# A nanobody against a Bacillus DUF5640 protein

The target is a Bacillus protein containing DUF5640, a domain of unknown function, and the sequence used here may be only part of the full protein.

Target sequence: MRFHKLLLASIFTLVLLAGCSSDSSKVVGEWVDQFGVMTFEFKKDGAYTLDSGYGGNEGTYEVDGKNLTLNFNDQTLKFAYNFNGDKLELKGEGDVQPIVLTKVE

Starting binder, a 126-residue nanobody: EVQLVESGGGLVQAGDSLRLSCTASGRTSPFRVDAWFRQAPGKEREFVSVIRLGDGRTDYADSVRGRFSISADSAKNTVYLQMNSLKPEDTAVYYCAVSVIVLDEDGNIIDISLHWGQGTQVTVSS

Folding the sequences together gives this model.
């Protein structure tokens, strides 16, 4: 086992410990956008996948009570999040409308 | 910024047809998804139809399947909703919406932005 794998495991553990049990638990699962095109999956171990049929990415996510942040390839996508009933709303930066997600399960 | 302009709404009788248009301008991407939603008075906005411009795949709400058809003219940056066999239950404000997906060279999604038009009224009298 190389040092970089141990570092990844340590970082992953810290992300899990830093996550809020309530909101972090609520995001776990598979979600589809209101267009039926984009699929987000948030895993219990702090991993995510995002697929749009055109492309996608995967990496780690964080939930900090205000923002949901996706980390991939030294880049980030940051969304303000809001639970609205059974839906999860993600709003990017700027003057854009929220993505509204419905849980698939 | 993306701007969307809907047109083609109006007052029609049950059984009639209408064709809605949605023209996009500003920053766009070939990796976008165009959709129609509608909102009847006192109800939540509901999905009607979607087209993925990259591969032309479409989908429809069950309430309109077989009656409505979505299509695109990429050269004009325009998406159409052909509405046939209209019913009074189809009365609503119809909104076009665009999800613009930005990919890097490796196919990673690096940005997603969602845009709505202002809406066009469709009224179907019995």
């Amino acid at each position: 086992m190389r040092f970089h794998k141990l570092l990844l495991a340590s970082i992953f553990t810290l992300v899990l410990l830093a996550g809020c049990s309530s909101d972090s638990s609520k995001v776990v699962g598979e979600w589809v956008d209101q267009f039926g095109v984009m699929t987000f999956e948030f895993k219990k171990d702090g991993a995510y996948t995002l697929d749009s049929g055109y492309g996608g990415n995967e990496g780690t996510y964080e939930v900090d009570g205000k923002n949901l942040t996706l980390n991939f390839n030294d880049q980030t996508l940051k969304f303000a999040y809001n639970f609205n009933g059974d839906k999860l709303e993600l709003k990017g930066e700027g003057d854009v409308q929220p993505i509204v997600l419905t849980k698939v399960e | 910024e993306v701007q969307l302009v809907e047109s083609g709404g109006g007052l029609v009788q049950a059984g009639d047809s209408l064709r809605l248009s949605c023209t996009a301008s500003g920053r766009t991407s070939p990796f976008r998804v165009d959709a129609w939603f509608r909102q009847a008075p006192g109800k939540e906005r509901e999905f009607v139809s979607v087209i993925r411009l990259g591969d032309g795949r479409t989908d429809y709400a069950d309430s309109v399947r077989g009656r409505f058809s979505i299509s695109a003219d990429s050269a004009k940056n325009t998406v159409y909703l052909q509405m046939n066999s209209l019913k009074p239950e189809d009365t609503a404000v119809y909104y076009c919406a665009v999800s613009v997906i930005v990919l890097d060279e490796d196919g990673n999604i690096i940005d997603i932005s969602l845009h709505w038009g202002q809406g066009t009224q469709v009224t179907v009298s019995s």

The site combines a strand surface, including target Met38, Leu50, Phe72 and Ile99, with loops carrying Phe35, Val37, Tyr54 and Gln97. Numbering runs sequentially along each chain and follows no antibody scheme.

All structures and effects on binding here are computed by a model, not measured. Each variant is built on the current lead, the best design so far, and compared with it. Mutations are always in the nanobody.

## The CDR3 tip and the target's Tyr54 loop

What happens when asparagine 108 and isoleucine 109 both become leucine? The variant ranks level with the starting design. Both CDR3 residues keep their partners, 108 against target Asn57 and Phe72, and 109 against target Leu50, Gly55 and Gly56. A backbone hydrogen bond to target Gly56 shifts from binder Gly107 to Leu109, suggesting a rearrangement with little net gain.

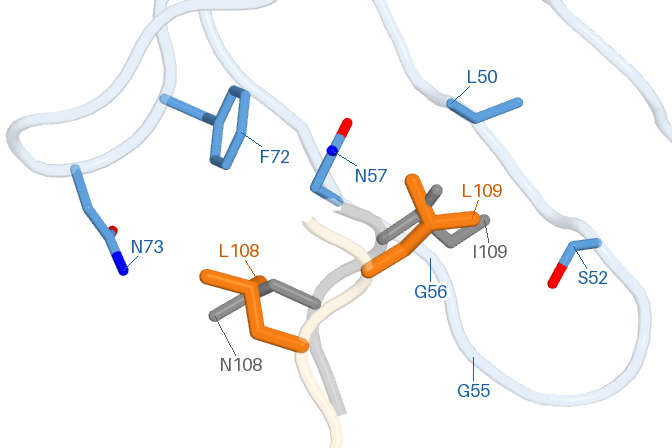
Asparagine 108 and isoleucine 109 to leucine near target Leu50, Asn57 and Phe72, with old side chains gray, new ones orange and target residues blue. Here and below, any dashes link polar atoms that lie close in one sampled model; the text follows the consensus of the predictions, so the two can differ.

How about phenylalanine 31 to leucine in CDR1, with arginine 52 to tyrosine in CDR2? Predicted binding is worse. Leu31 still meets target Tyr54, and Tyr52 touches that ring as well as target Val37. However, binder Ile101 loses target Met38 and Tyr54, and binder Val50 loses target Phe35, so the new ring may crowd its neighbors.

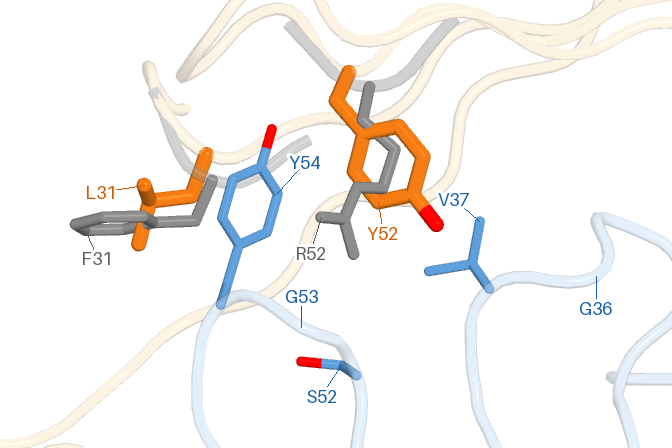
Arginine 52 to tyrosine and phenylalanine 31 to leucine, near target Val37 and Tyr54.

And phenylalanine 31 to arginine, with isoleucine 110 to leucine? The ranking hardly moves. Arg31 lies against target Tyr54, as arginine's flat end often does with rings, and Leu110 keeps the hydrophobic contact with target Phe72.

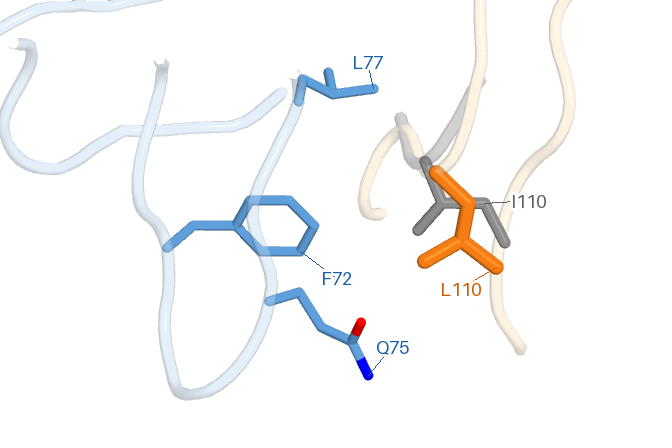
Isoleucine 110 to leucine beside target Phe72, Gln75 and Leu77.

## Around target Phe35

What do aspartate 104 to glycine and leucine 114 to lysine do in CDR3? They score far below the lead, and the model cannot place the binder reliably. Asp104 only grazes target Gln75 in the lead, while Leu114 rests on target Phe35 and Gln97, with a backbone hydrogen bond to the latter. A charge may suit that spot poorly, or glycine may loosen the loop.

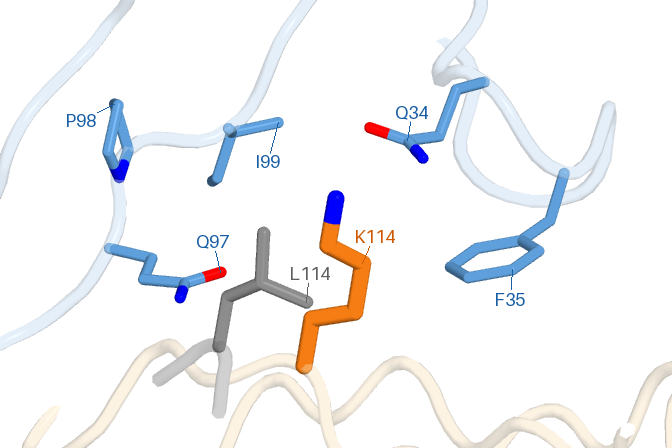
Leucine 114 to lysine near target Phe35, Gln97 and Ile99.

What about aspartate 104 to serine with leucine 114 to phenylalanine? This too is a much poorer predicted binder. Phe114 retains both partners but lacks the backbone bond to target Gln97, and Ser104 makes no lasting contact. The ring may displace the backbone, although both variants also remove Asp104, which could matter to the loop's shape.

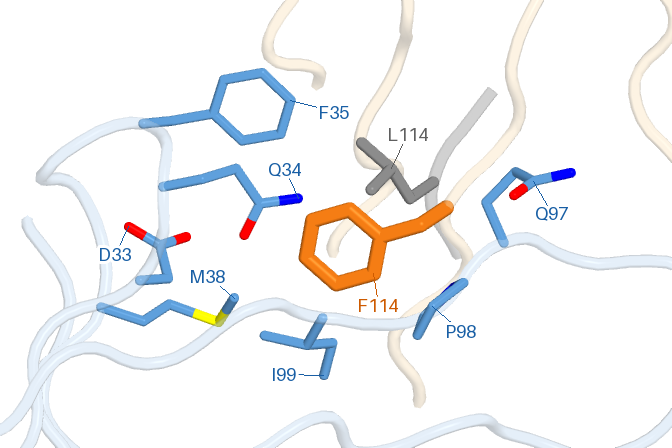
Leucine 114 to phenylalanine near target Phe35 and Gln97.

How does valine 50 to leucine fare alongside isoleucine 110 to leucine? Predicted binding is about the same. Position 50 in CDR2 still touches target Phe35, and 110 still touches target Phe72. Both seem to tolerate a similar aliphatic side chain.

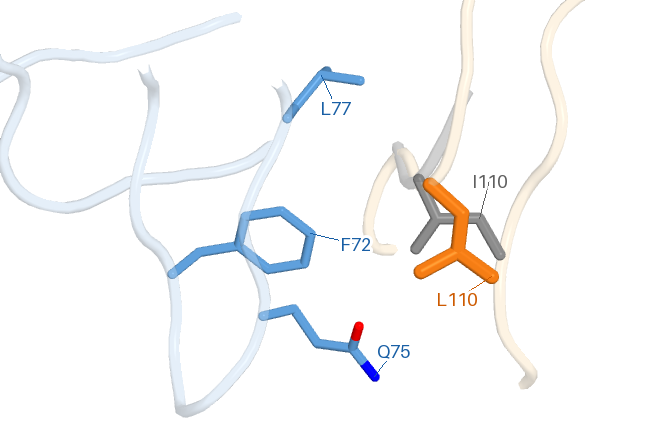
Isoleucine 110 to leucine, with target Phe72, Gln75 and Leu77.

What follows from alanine 35 to tyrosine in CDR1 and glycine 54 to isoleucine in CDR2? The variant ranks far lower, with no dependable binding arrangement. In the lead, Ala35 touches target Phe35, and Gly54 forms a backbone hydrogen bond to target Tyr54. Both are tiny residues, so either replacement may be too bulky.

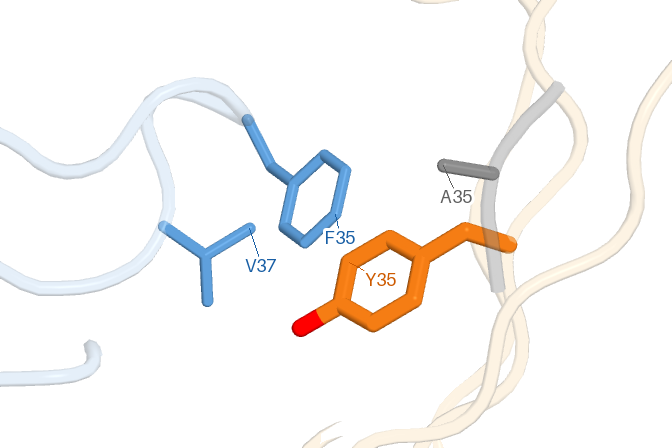
Alanine 35 to tyrosine beside target Phe35 and Val37.

What if valine 33 goes to leucine and glycine 54 to arginine? The pair is predicted to impair binding. Leu33 in CDR1 keeps target Phe35 and Val37, while Arg54 keeps the backbone bond and adds contact with target Tyr54. Binder Asn108 loses target Asn57, but the contacts offer no clear explanation.

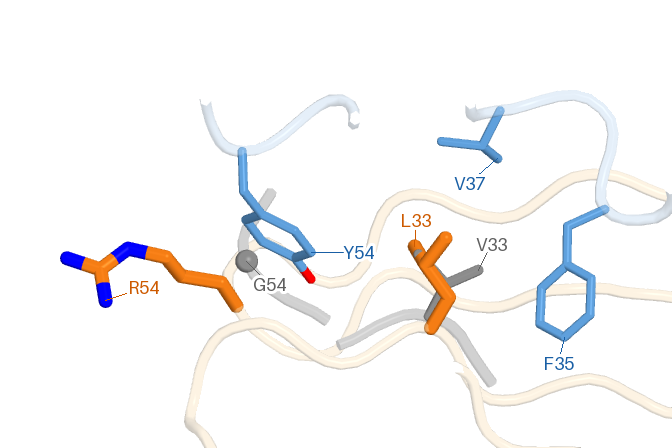
Valine 33 to leucine and glycine 54 to arginine, near target Phe35, Val37 and Tyr54.

## Target Tyr54 and the neighboring surface

What comes of threonine 28 to leucine and phenylalanine 31 to tyrosine, both in CDR1? The variant scores above the starting design and becomes the current lead, carrying both mutations forward. Position 28 has no persistent target contact before or after, and Tyr31 meets target Tyr54 as phenylalanine did. Its hydroxyl may suit a loop edge, but no new contact accounts for the gain.

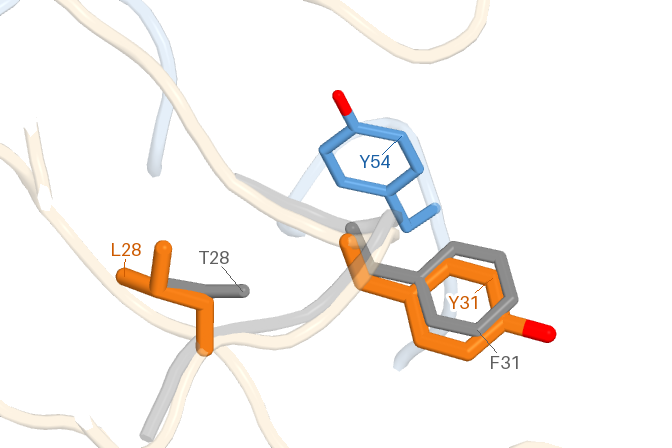
Phenylalanine 31 to tyrosine and threonine 28 to leucine, with target Tyr54.

How do isoleucine 110 to proline and serine 113 to tyrosine fare? Predicted binding is far worse, and the binder's placement becomes uncertain. In the lead, these CDR3 residues touch target Phe72 and Val96, respectively. Proline could distort the backbone, and tyrosine could overfill serine's space.

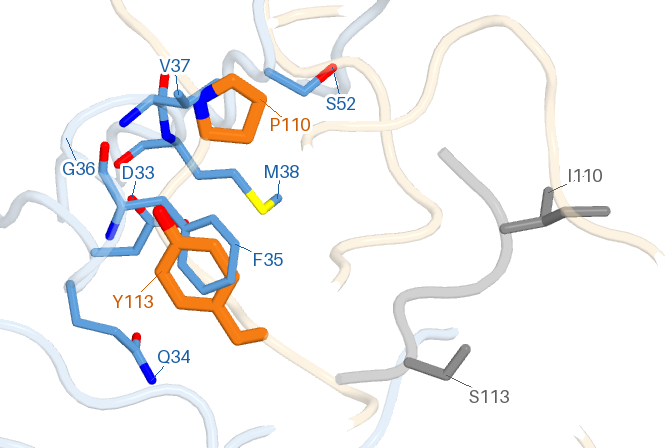
Isoleucine 110 to proline and serine 113 to tyrosine, laid onto the earlier design's pose, with target Phe35, Val37 and Met38.

What about leucine 103 to phenylalanine and glycine 107 to proline? This variant ranks lower. Phe103 keeps target Tyr54 and Gly55, and Pro107 adds contact with Tyr54 while keeping its backbone bond to target Gly56. Yet binder Arg32 and Gly54 lose their hydrogen bonds to that tyrosine, which the added bulk may have nudged aside.

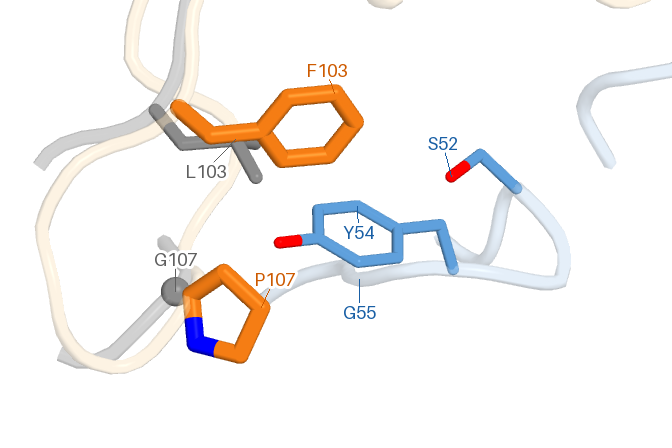
Leucine 103 to phenylalanine and glycine 107 to proline, near target Ser52, Tyr54 and Gly55.

What happens with glycine 54 to arginine and serine 99 to leucine? The pair is predicted to improve binding, and both mutations join the current lead. In CDR3, Ser99 touches only target Phe35, whereas Leu99 also reaches target Met38, plausibly filling a hydrophobic gap. Arg54 trades glycine's backbone bond for contact against target Tyr54, and binder Arg52 gains a hydrogen bond to the backbone of target Ser52. Arg54 also appears in the lower-ranked Leu33 variant, so Leu99 is a tempting explanation, but it is never tested alone.

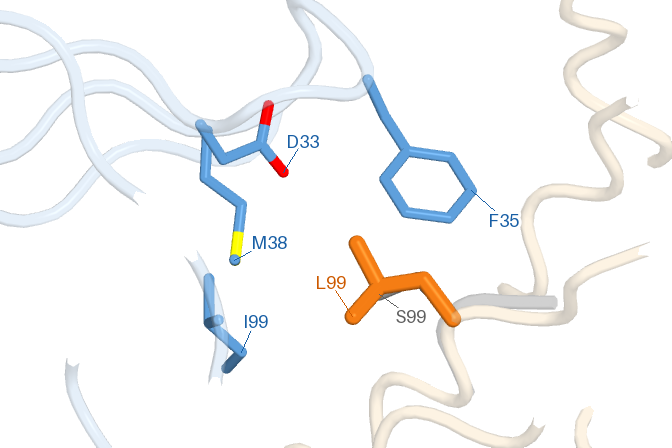
Serine 99 to leucine among target Asp33, Phe35, Met38 and Ile99.

## The strand surface near target Met38

What do isoleucine 109 to asparagine and isoleucine 112 to proline do? They score far below the current lead. Asn109 keeps target Leu50 and the backbone bond to target Asn57 but loses target Gly55 and Gly56. Pro112 adds target Phe79 to its existing partners, Met38 and Ile99. A polar group on this greasy surface, or a constrained backbone, may outweigh that addition.

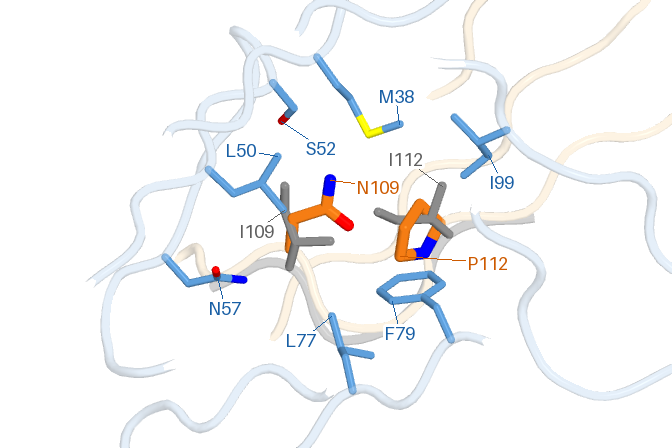
Isoleucine 109 to asparagine and isoleucine 112 to proline, near target Met38, Leu50, Phe79 and Ile99.

And arginine 54 to asparagine, with aspartate 111 to proline? The result is a far poorer predicted binder. Asn54 still touches target Tyr54. Position 111 exchanges a glancing contact with target Leu77 for one with Met38, while binder Ile112 loses target Ile99, hinting that proline shifts this stretch of CDR3.

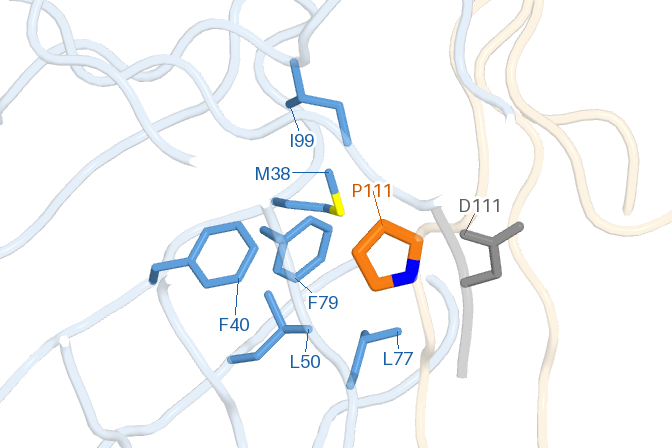
Aspartate 111 to proline near target Met38, Leu77 and Ile99, with the old binder laid onto the new pose.

How about tyrosine 31 to glycine and isoleucine 112 to methionine? The variant is predicted to bind worse. Met112 keeps target Met38 and Ile99 and extends to Phe40 and Phe79, but Gly31 scarcely reaches target Tyr54. Losing the ring may cost more than the longer side chain gains.

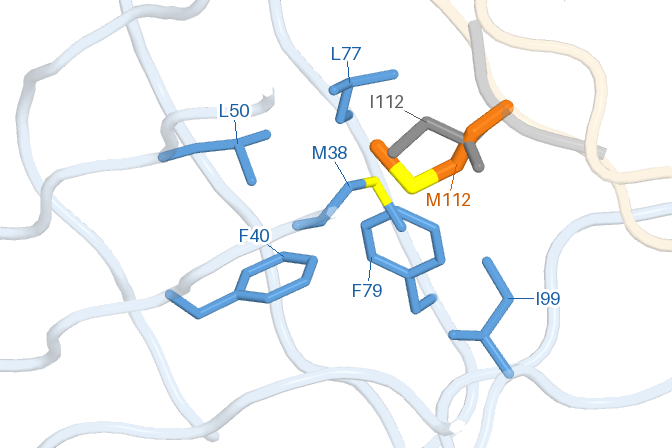
Isoleucine 112 to methionine among target Met38, Phe40, Phe79 and Ile99.

## CDR1 and CDR3 across the site

What if tyrosine 31 goes to tryptophan and alanine 35 to histidine? The design ranks far lower. Trp31 and His35 still meet target Tyr54 and Phe35, respectively, but contacts shift elsewhere: binder Phe37 loses target Gln34, and binder Asn108 loses target Phe72. The larger side chains may change how the nanobody sits.

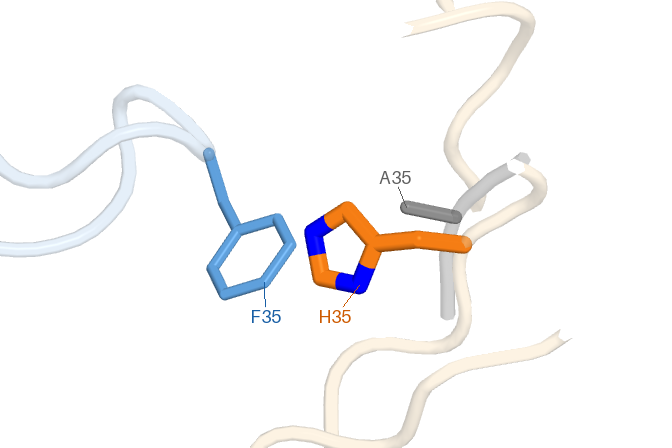
Alanine 35 to histidine beside target Phe35.

What about alanine 35 to glutamate with leucine 103 to asparagine? Predicted binding is much worse. Glu35 puts a charge against the nonpolar ring of target Phe35. Asn103 gives up leucine's packing against target Tyr54 and Gly55 for a hydrogen bond to the tyrosine's backbone. Either change could sacrifice a useful hydrophobic contact.

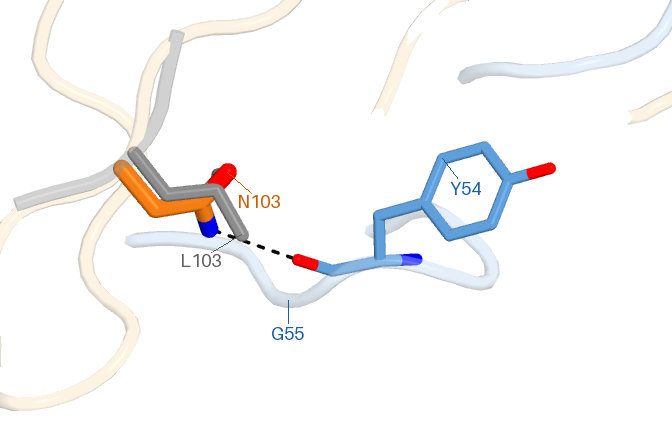
Leucine 103 to asparagine beside target Tyr54 and Gly55.

What is the effect of glutamate 105 to aspartate and aspartate 106 to serine? The variant scores about level with the current lead. Neither CDR3 position holds a consistent target contact before or after, which fits the lack of change.

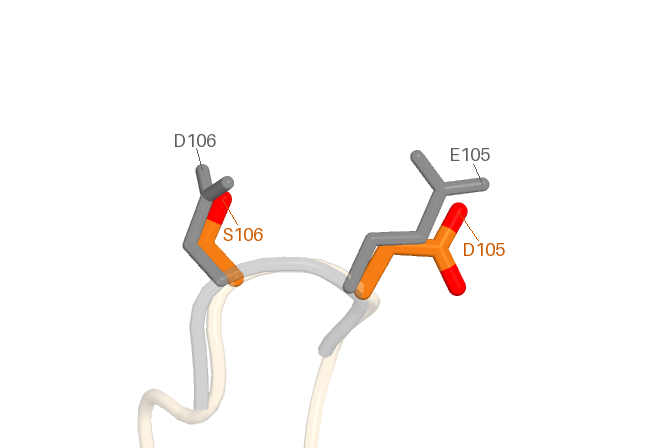
Glutamate 105 to aspartate and aspartate 106 to serine, with no target residue close enough to draw.

How do leucine 99 to glutamate and leucine 114 to methionine compare? They are predicted to impair binding. Glu99 still touches target Phe35 and Met38 but brings its negative charge near target Asp33, a likely repulsion. Met114 keeps target Phe35 and trades Ile99 for Gln97 and Pro98, with a backbone bond to Gln97.

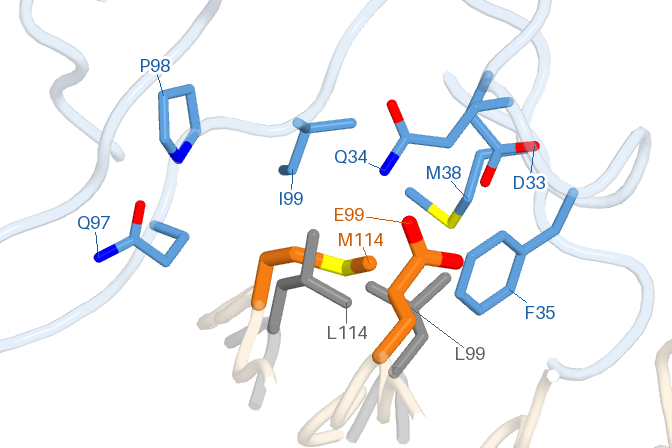
Leucine 114 to methionine and leucine 99 to glutamate, near target Asp33, Phe35, Met38 and Gln97.

## The whole interface

The best design carries threonine 28 to leucine, phenylalanine 31 to tyrosine, glycine 54 to arginine and serine 99 to leucine. It ranks far above the start, and its interface is predicted with confidence.

Final sequence: EVQLVESGGGLVQAGDSLRLSCTASGRLSPYRVDAWFRQAPGKEREFVSVIRLRDGRTDYADSVRGRFSISADSAKNTVYLQMNSLKPEDTAVYYCAVLVIVLDEDGNIIDISLHWGQGTQVTVSS

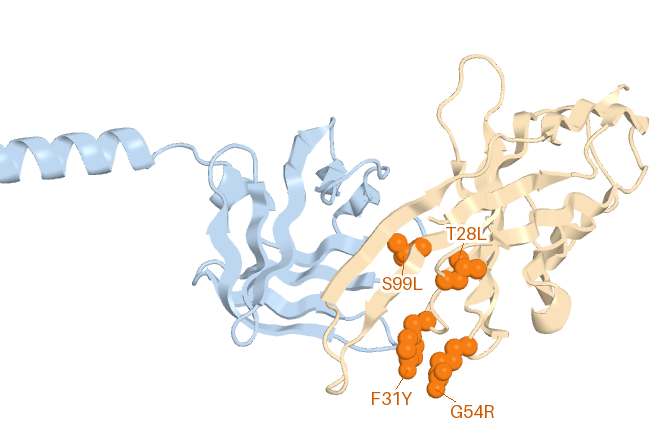
The final complex, with the target pale blue, the binder pale orange and side chains that differ from the start as orange spheres.

So what does this target want? Because mutations come in pairs, preferences at single positions remain inferences. The predictions favor a snug nonpolar pocket for target Phe35, formed by small binder residues Ala35 and Ala97, framework Phe37, and leucines at 99 and 114, with Leu99 also reaching target Met38. Target Tyr54 suits broad or aliphatic side chains, here binder Tyr31, Arg54, Ile101 and Leu103. Along the strands, the predictions favor aliphatic residues at binder 109, 110 and 112, supported by backbone hydrogen bonds to target Gly56 and Asn57.

They disfavor variants that enlarge binder Ala35, put proline at 107 or 110 to 112, place polar residues at 103 or 109, or bring a negative charge near target Asp33. Replacing binder Asp104 and Leu114 together also scores poorly. Extra contacts alone do not ensure better predicted binding, especially when they disturb those already in place.